The target is the UPF0102 protein KLP28_01070 from Nocardioidaceae.

Target sequence: MDTPTDTPTDTPTGAPAGRRRSALVHSTSSAPLGRLPDRAAHLSLGEMGERFARRHLVAQGLVPLDRNWRCELGELDLVVLDGSVVVAVEVKTRRDVNHGHPVEAVGEEKLARLHRLAWRWQQDHGVRATGVRVDVVGVVWPRRGRPQLTHLRGVA

Starting minibinder sequence: MISESVIEAAKKFAEEFAKENPEYKNFFDLLDSADEILDEIIEEFEDFVDGSDGENPEGLTEDELFSNYFFVYIEKIAEENGLLPPV

Predicted starting complex, target first:
Amino acid sequence: MDTPTDTPTDTPTGAPAGRRRSALVHSTSSAPLGRLPDRAAHLSLGEMGERFARRHLVAQGLVPLDRNWRCELGELDLVVLDGSVVVAVEVKTRRDVNHGHPVEAVGEEKLARLHRLAWRWQQDHGVRATGVRVDVVGVVWPRRGRPQLTHLRGVA
Amino acid sequence: MISESVIEAAKKFAEEFAKENPEYKNFFDLLDSADEILDEIIEEFEDFVDGSDGENPEGLTEDELFSNYFFVYIEKIAEENGLLPPV
Repeated sequence: MDTPTDTPTDTPTGAPAGRRRSALVHSTSSAPLGRLPDRAAHLSLGEMGERFARRHLVAQGLVPLDRNWRCELGELDLVVLDGSVVVAVEVKTRRDVNHGHPVEAVGEEKLARLHRLAWRWQQDHGVRATGVRVDVVGVVWPRRGRPQLTHLRGVA
Repeated sequence: MISESVIEAAKKFAEEFAKENPEYKNFFDLLDSADEILDEIIEEFEDFVDGSDGENPEGLTEDELFSNYFFVYIEKIAEENGLLPPV
């Protein structure tokens, strides 16, 4: 089981500012795998953004097919299926929008290359599809606060 | 490199938050709920941890590191609770 916490703690906890952290201190279980705690995680901002993007796409009903795929022509961050269309998803993550929104960081030349790579991926893997497209997912993950996501569909 | 005690605290606080707030309807409701009270959660974290024994790779403050991993664990809990399918 790779998702649920393996130690449900039903100890009483107060309101958001509760006085006791009994769930935090009494549950010293060291889950060996499957979750982030086992690896004093050195998640880069990019890794955090890509994980968040994947979860968003799956929650929208897109089916993950591949990630971090490479060939001699380049790389794809994420490949998903949307109905019968193979979608290459480029994920860009930033802490803020001071230098433009992250979705704006993918220029026309990159989009055209991603489209060619999506086609190559589909051919190499033999997935039945009626076409390919490119999406861009921009993640703004502030230093403090929840991440925010923008999904531009079919930009190429 | 990254303080493991801050990351472990973020995990525990996310787990506690989810247990105390079982009424969320979807993943985004869970995110919004956590964000609304994030400052209070961080204040409580600060009482729990008296300093960090590690570095962080981006120069994040201890509170910023906590906040980042708190939301990482909120995602994982949403998956575990069926709000998100596994990836």

Every structure here, and every verdict on binding, comes from computation rather than experiment.

What does E80Y, in the binder's third helix, do to the starting design? The modelled interaction gets much weaker. Glu80 has no steady contact with the target, yet with tyrosine there, no reliable pose emerges. The contacts do not explain why.

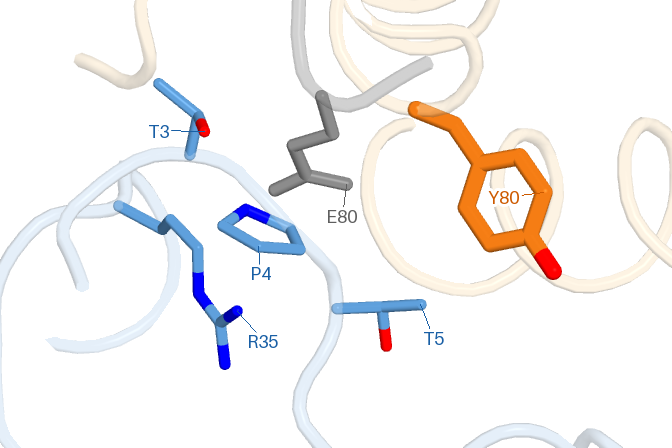
E80Y laid onto the earlier pose near target Thr3, Pro4, Thr5 and Arg35, with the old side chain gray, the new one orange and target residues blue. Here and below, any dashes link polar atoms that lie close in one sampled model; a bond that most other predictions lack is treated as absent in the text.

How does the starting design fare with K76M in helix 3 and V87I at the tail's tip? The modelled interaction gets stronger, and this becomes the running best. Lys76 only grazes the target, whereas Met76 rests against target Arg51. Ile87 keeps the valine's contact with target Arg55 and trades Val58 for Arg54. As the pose shifts, binder Glu75 gains a salt bridge to Arg51. Removing a positive charge near arginines may help, though neither mutation is tested alone.

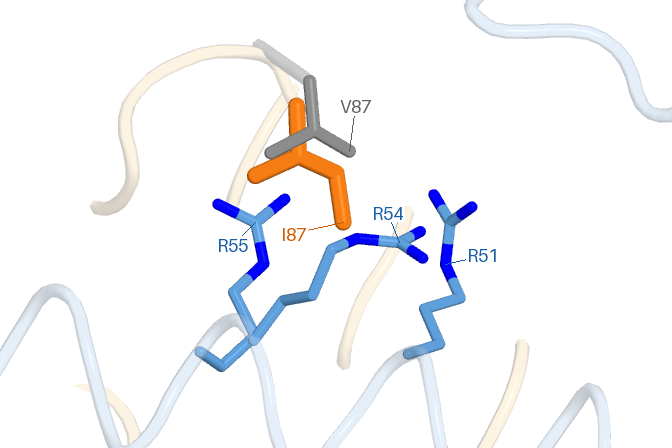
V87I with target Arg51, Arg54 and Arg55, the old binder laid onto the new pose.

What if the running best takes N26M in a loop, plus Y69L and E79Y in helix 3? The result is a much weaker modelled interaction, in a different pose. Position 26 makes no lasting contact either way. Leu69 lies against target Ala40 and Ala41 but lacks the tyrosine's hydrogen bond to the Ala41 backbone. Tyr79 touches target Val58, giving up the glutamate's salt bridges to Arg51 and Arg55. Either polar loss could matter.

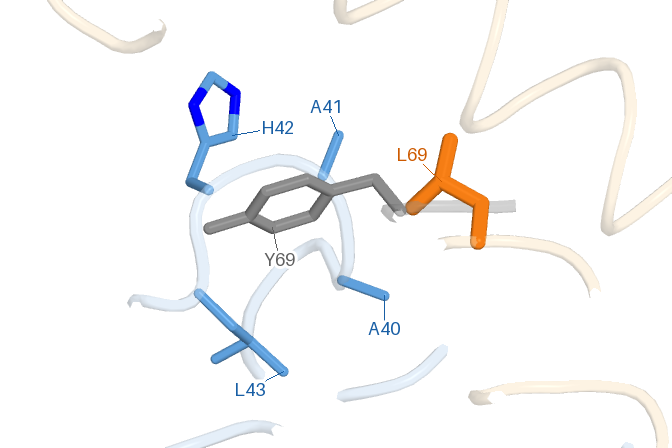
Y69L beside target Ala40, Ala41, His42 and Leu43.

And I42L in helix 2, paired with F71Q in helix 3? The modelled interaction weakens sharply, and the binder sits differently. Ile42 leans on target Arg144, while Leu42 finds no steady partner. Phe71 covers target Gly145, Arg146 and Pro147, but Gln71 merely brushes Arg54. A flexible polar side chain is probably a poor substitute for a flat ring on that loop.

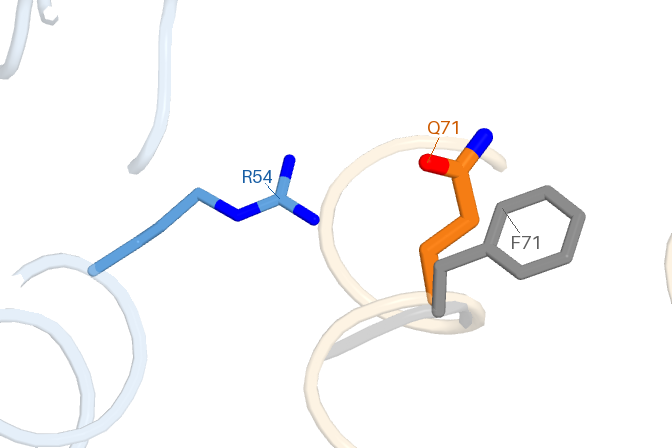
F71Q near target Arg54, the old binder laid onto the new pose.

Where do L31F and D32K in helix 2, with L84V in the tail, lead? They make the modelled interaction far weaker. Leu31 nestles against target Phe52 and Arg146, and Asp32 forms a salt bridge with Arg146; neither replacement holds a contact in the shifted pose. Val84 still touches target Arg55. Reversing a charge beside an arginine is a plausible cause, as is the bulkier ring at 31.

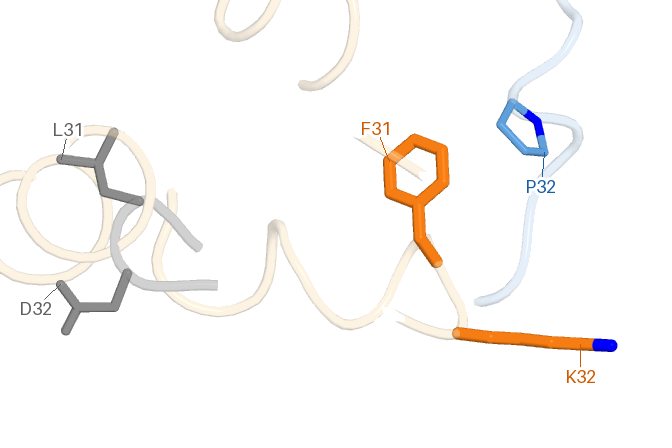
L31F and D32K with target Pro32, the old binder laid onto the new pose.

What comes of F71P in helix 3 together with L83E in the tail? The modelled interaction is much weaker, with no dependable pose. Leu83 has no steady target contact to lose. Proline, however, removes the ring lying on target Gly145 to Pro147 and tends to disrupt helices, making it the likelier cause.

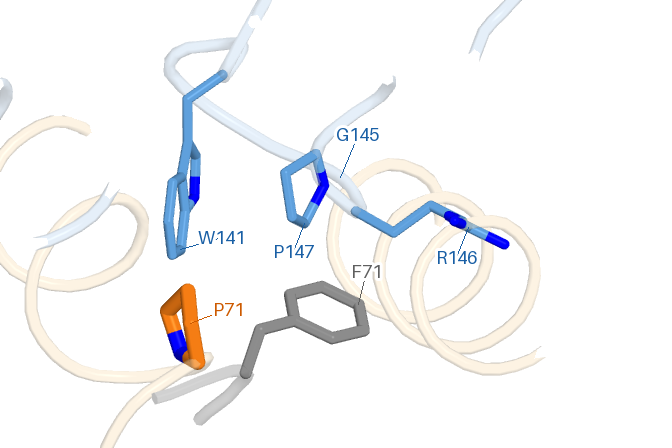
F71P laid onto the earlier pose, with target Trp141, Gly145, Arg146 and Pro147.

How do F28N and D35Y in helix 2 combine with G59E in a loop? This step weakens the modelled interaction greatly. Asn28 gains a hydrogen bond to target Arg146 but abandons the phenylalanine's contacts with His56 and Ala59. Tyr35 lies against target Gly145 and Arg146 without the aspartate's hydrogen bond to the Arg146 backbone. Glu59 loses the glycine's backbone bond to target Arg143, and binder Glu58 parts from target Arg95. The new bond seems not to offset these losses.

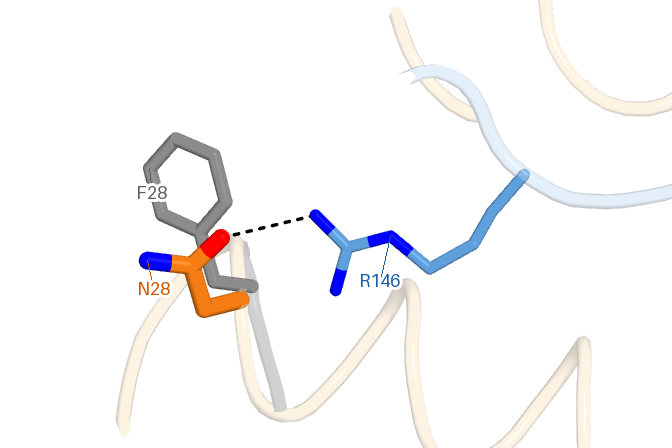
F28N with target Arg146, the old binder laid onto the new pose.

What about F71W alone, one aromatic for another? The modelled interaction gets weaker. Trp71 still covers target Gly145 to Pro147 and adds a hydrogen bond to the Gly145 backbone. But the pose shifts: binder Phe27 leaves target Phe52, Asp35 loses its bond to target Arg146, and Glu75 its salt bridge to target Arg51. The larger ring may fit only by displacing its neighbours.

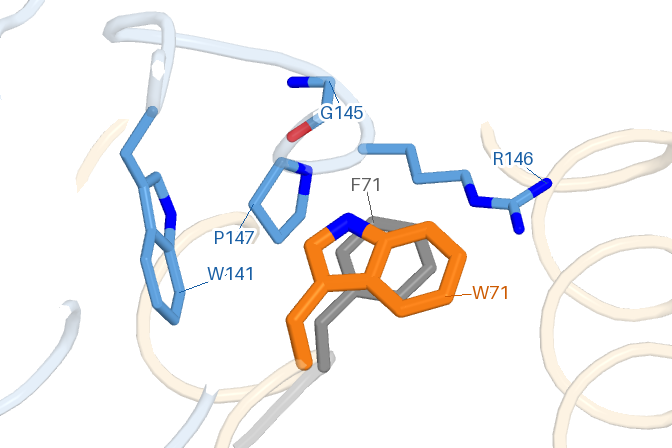
F71W with target Trp141, Gly145, Arg146 and Pro147, the old binder laid onto the new pose.

What happens with E75Q, in helix 3? A much weaker modelled interaction follows, in another pose. Glu75 forms salt bridges with target Arg51 and Arg55 and touches Phe52, while Gln75 engages only Arg55, through packing and a hydrogen bond. The side chains are nearly the same size, so this lone mutation suggests that the negative charge matters.

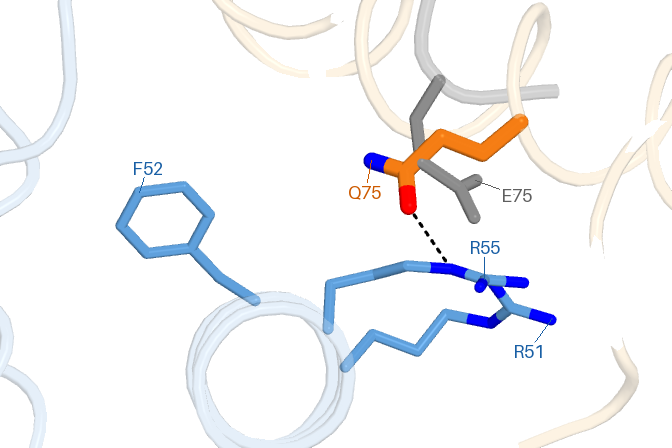
E75Q with target Arg51, Phe52 and Arg55.

Does P22S, in the loop after helix 1, make a difference? The modelled interaction gets stronger, giving a new running best. Pro22 scarcely reaches target Arg21, and Ser22 has no steady contact, so contacts do not account for the gain. A more flexible loop might allow the accompanying shift in pose.

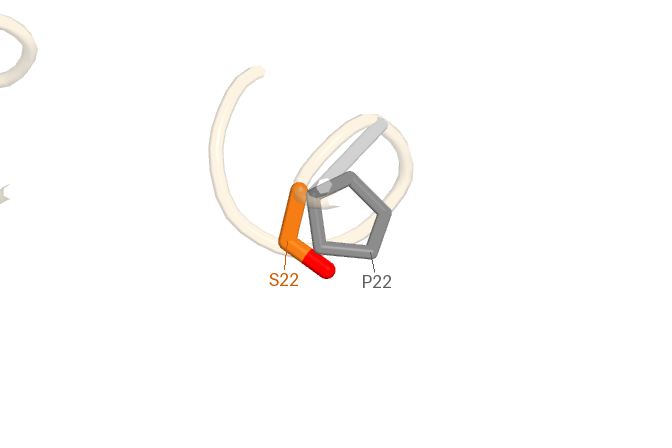
P22S, the old binder laid onto the new pose, with no target residue close enough to draw.

How does this running best respond to D35T in helix 2 and the loop mutation L60F? Its modelled interaction becomes far weaker. Thr35 still touches target Arg146 but, like tyrosine earlier, loses the hydrogen bond to its backbone. Phe60 adds target Arg95 to the leucine's contact with Arg143, while binder Tyr73 slips off target Leu36. The repeated loss at 35 hints that aspartate suits it, though the position never changes alone.

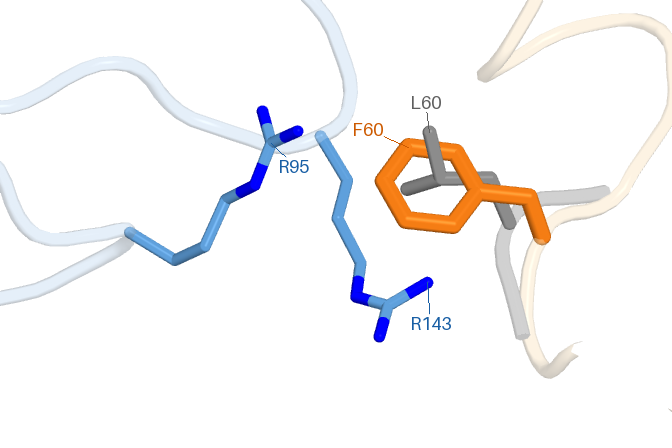
L60F with target Arg95 and Arg143, the old binder laid onto the new pose.

What of K25A in a loop, N68I in helix 3 and I87V in the tail? Together they leave the modelled interaction much weaker and the pose different. Position 25 has no steady contact before or after. Asn68 touches target Met48 and hydrogen-bonds to Arg95 and the Arg143 backbone; isoleucine's side chain cannot make such bonds and only skims Met48. Val87 lets go of target Arg54, Arg55 and Val58. Since valine holds on in the starting design, the polar loss at 68 looks more suspect.

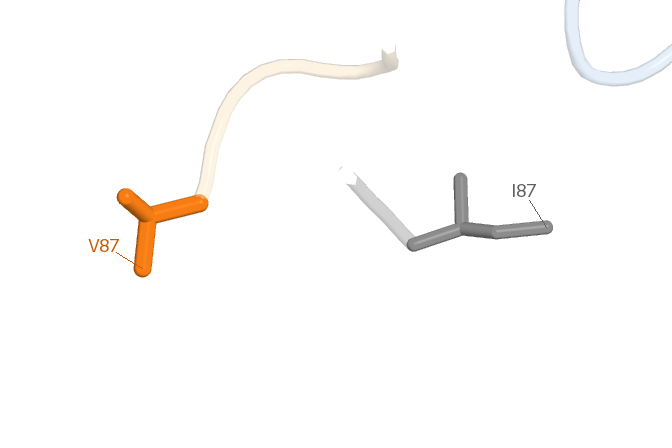
I87V, the old binder laid onto the new pose, with no target residue near enough to show.

How do F71D and M76L in helix 3 fare alongside L83D in the tail? The modelled interaction weakens drastically, and no trustworthy pose remains. Beforehand, Phe71 covers target Gly145 to Pro147, Met76 touches target Leu36, and Leu83 holds no contact. Despite nearby Arg146, position 71 appears to need a nonpolar face more than a charge, though the other mutations may contribute.

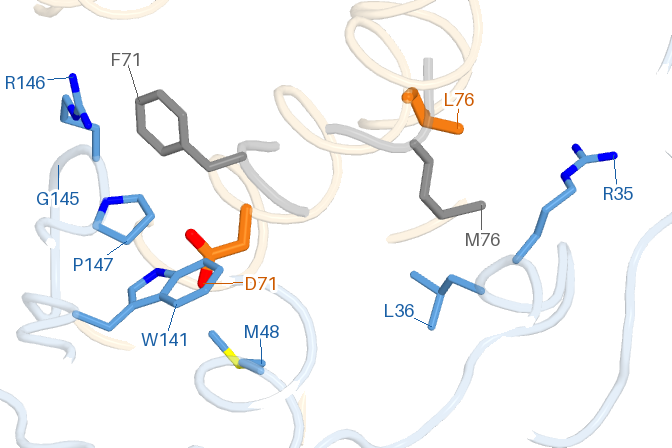
F71D and M76L laid onto the earlier pose, with target Arg35, Leu36, Met48, Trp141 and Gly145 to Pro147.

What follows from D32E in helix 2, E64L in helix 3 and I87M in the tail? The modelled interaction is weaker, and the binder docks differently. Glu32 keeps the aspartate's charge but not its salt bridge to target Arg146. Leu64 forfeits the glutamate's salt bridge to target Arg143. Met87 stays on target Arg55 but exchanges Arg54 and Val58 for Phe52 and Trp141. That new packing apparently does not replace the lost charge pairs.

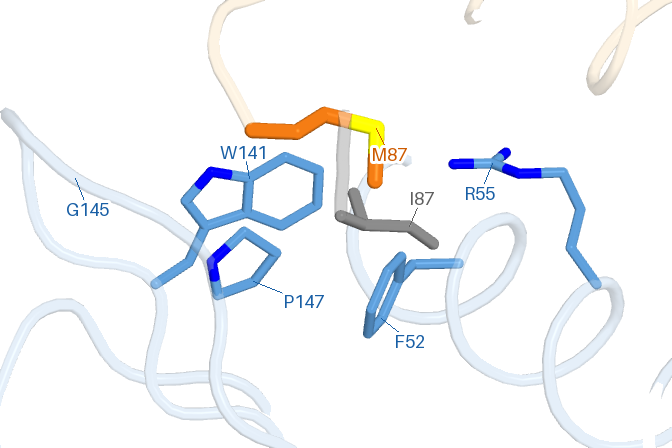
I87M with target Phe52, Arg55, Trp141, Gly145 and Pro147, the old binder laid onto the new pose.

And F28E in helix 2, with N68D and E75D in helix 3? The modelled interaction grows stronger, and all three join the running best. Phe28 by now only grazes the target, whereas Glu28 forms a salt bridge with target Arg146. Asp68 stays against target Met48, turns the hydrogen bond with Arg95 into a salt bridge, and bonds to Trp141 instead of Arg143. Asp75, though shorter, keeps the salt bridges to target Arg51 and Arg55. Added negative charge plausibly suits this arginine-rich surface, but no single mutation can take the credit.

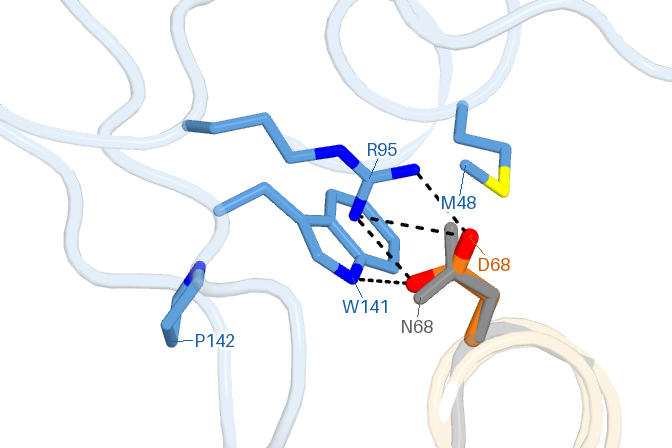
N68D with target Met48, Arg95, Trp141 and Pro142, the old binder laid onto the new pose.

What does K12M, in helix 1, bring? The modelled interaction is essentially unchanged, so the running best stands. The pose shifts, but neither lysine nor methionine makes steady contact with the target.

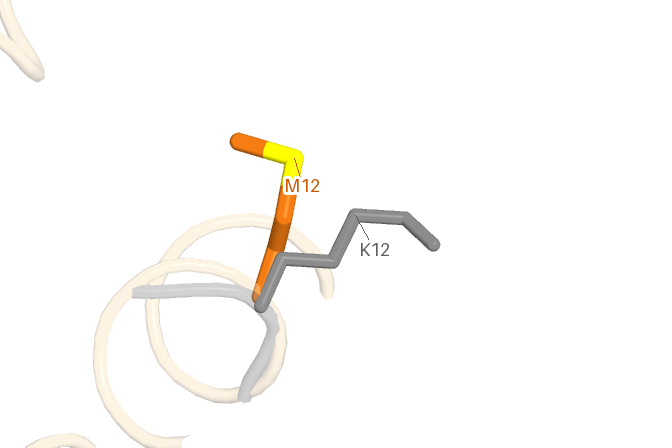
K12M, the old binder laid onto the new pose, with no target residue close enough to draw.

The best design overall carries P22S, F28E, N68D, E75D, K76M and V87I. Its modelled interaction is far stronger than the starting design's, and its interface is confidently predicted.

Final sequence: MISESVIEAAKKFAEEFAKENSEYKNFEDLLDSADEILDEIIEEFEDFVDGSDGENPEGLTEDELFSDYFFVYIDMIAEENGLLPPI

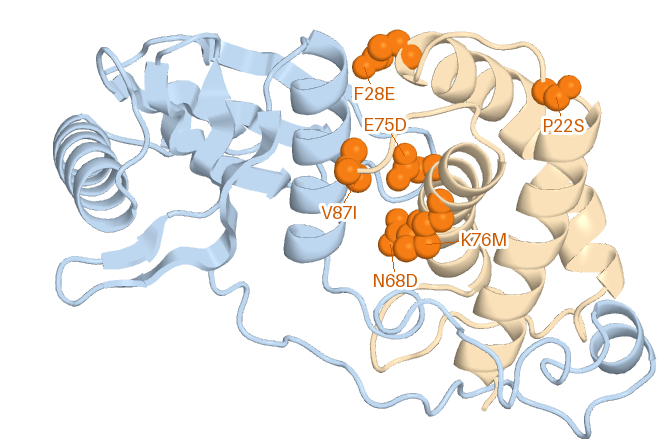
The whole final complex, target pale blue and binder pale orange, with side chains that differ from the start as orange spheres.

For this target, the predictions favor acidic side chains placed against its arginines. Binder Glu28, Asp32 and Asp35 meet target Arg146; Asp39 and Asp63 meet Arg144; Asp68 meets Arg95; and Asp75 and Glu79 meet Arg51 and Arg55.

They also favor nonpolar side chains of the right size. Binder Phe71 covers target Gly145 to Pro147, Phe27 and Leu31 rest on Phe52, and Val72 touches Met48 and Trp141. Binder Met76 and Ile87 lie along target Arg51, while Tyr69 hydrogen-bonds to the target backbone at Ala40, His42 and Leu43.

The clearest things to avoid, each shown by a lone mutation, are neutralizing position 75, enlarging Phe71 to tryptophan and placing tyrosine at 80. Combined mutations also argue against polar residues or proline at 71, a nonpolar residue at 68, and replacing Asp32 or Asp35. In these models, a new contact seldom helps when it comes at the cost of established salt bridges and backbone hydrogen bonds.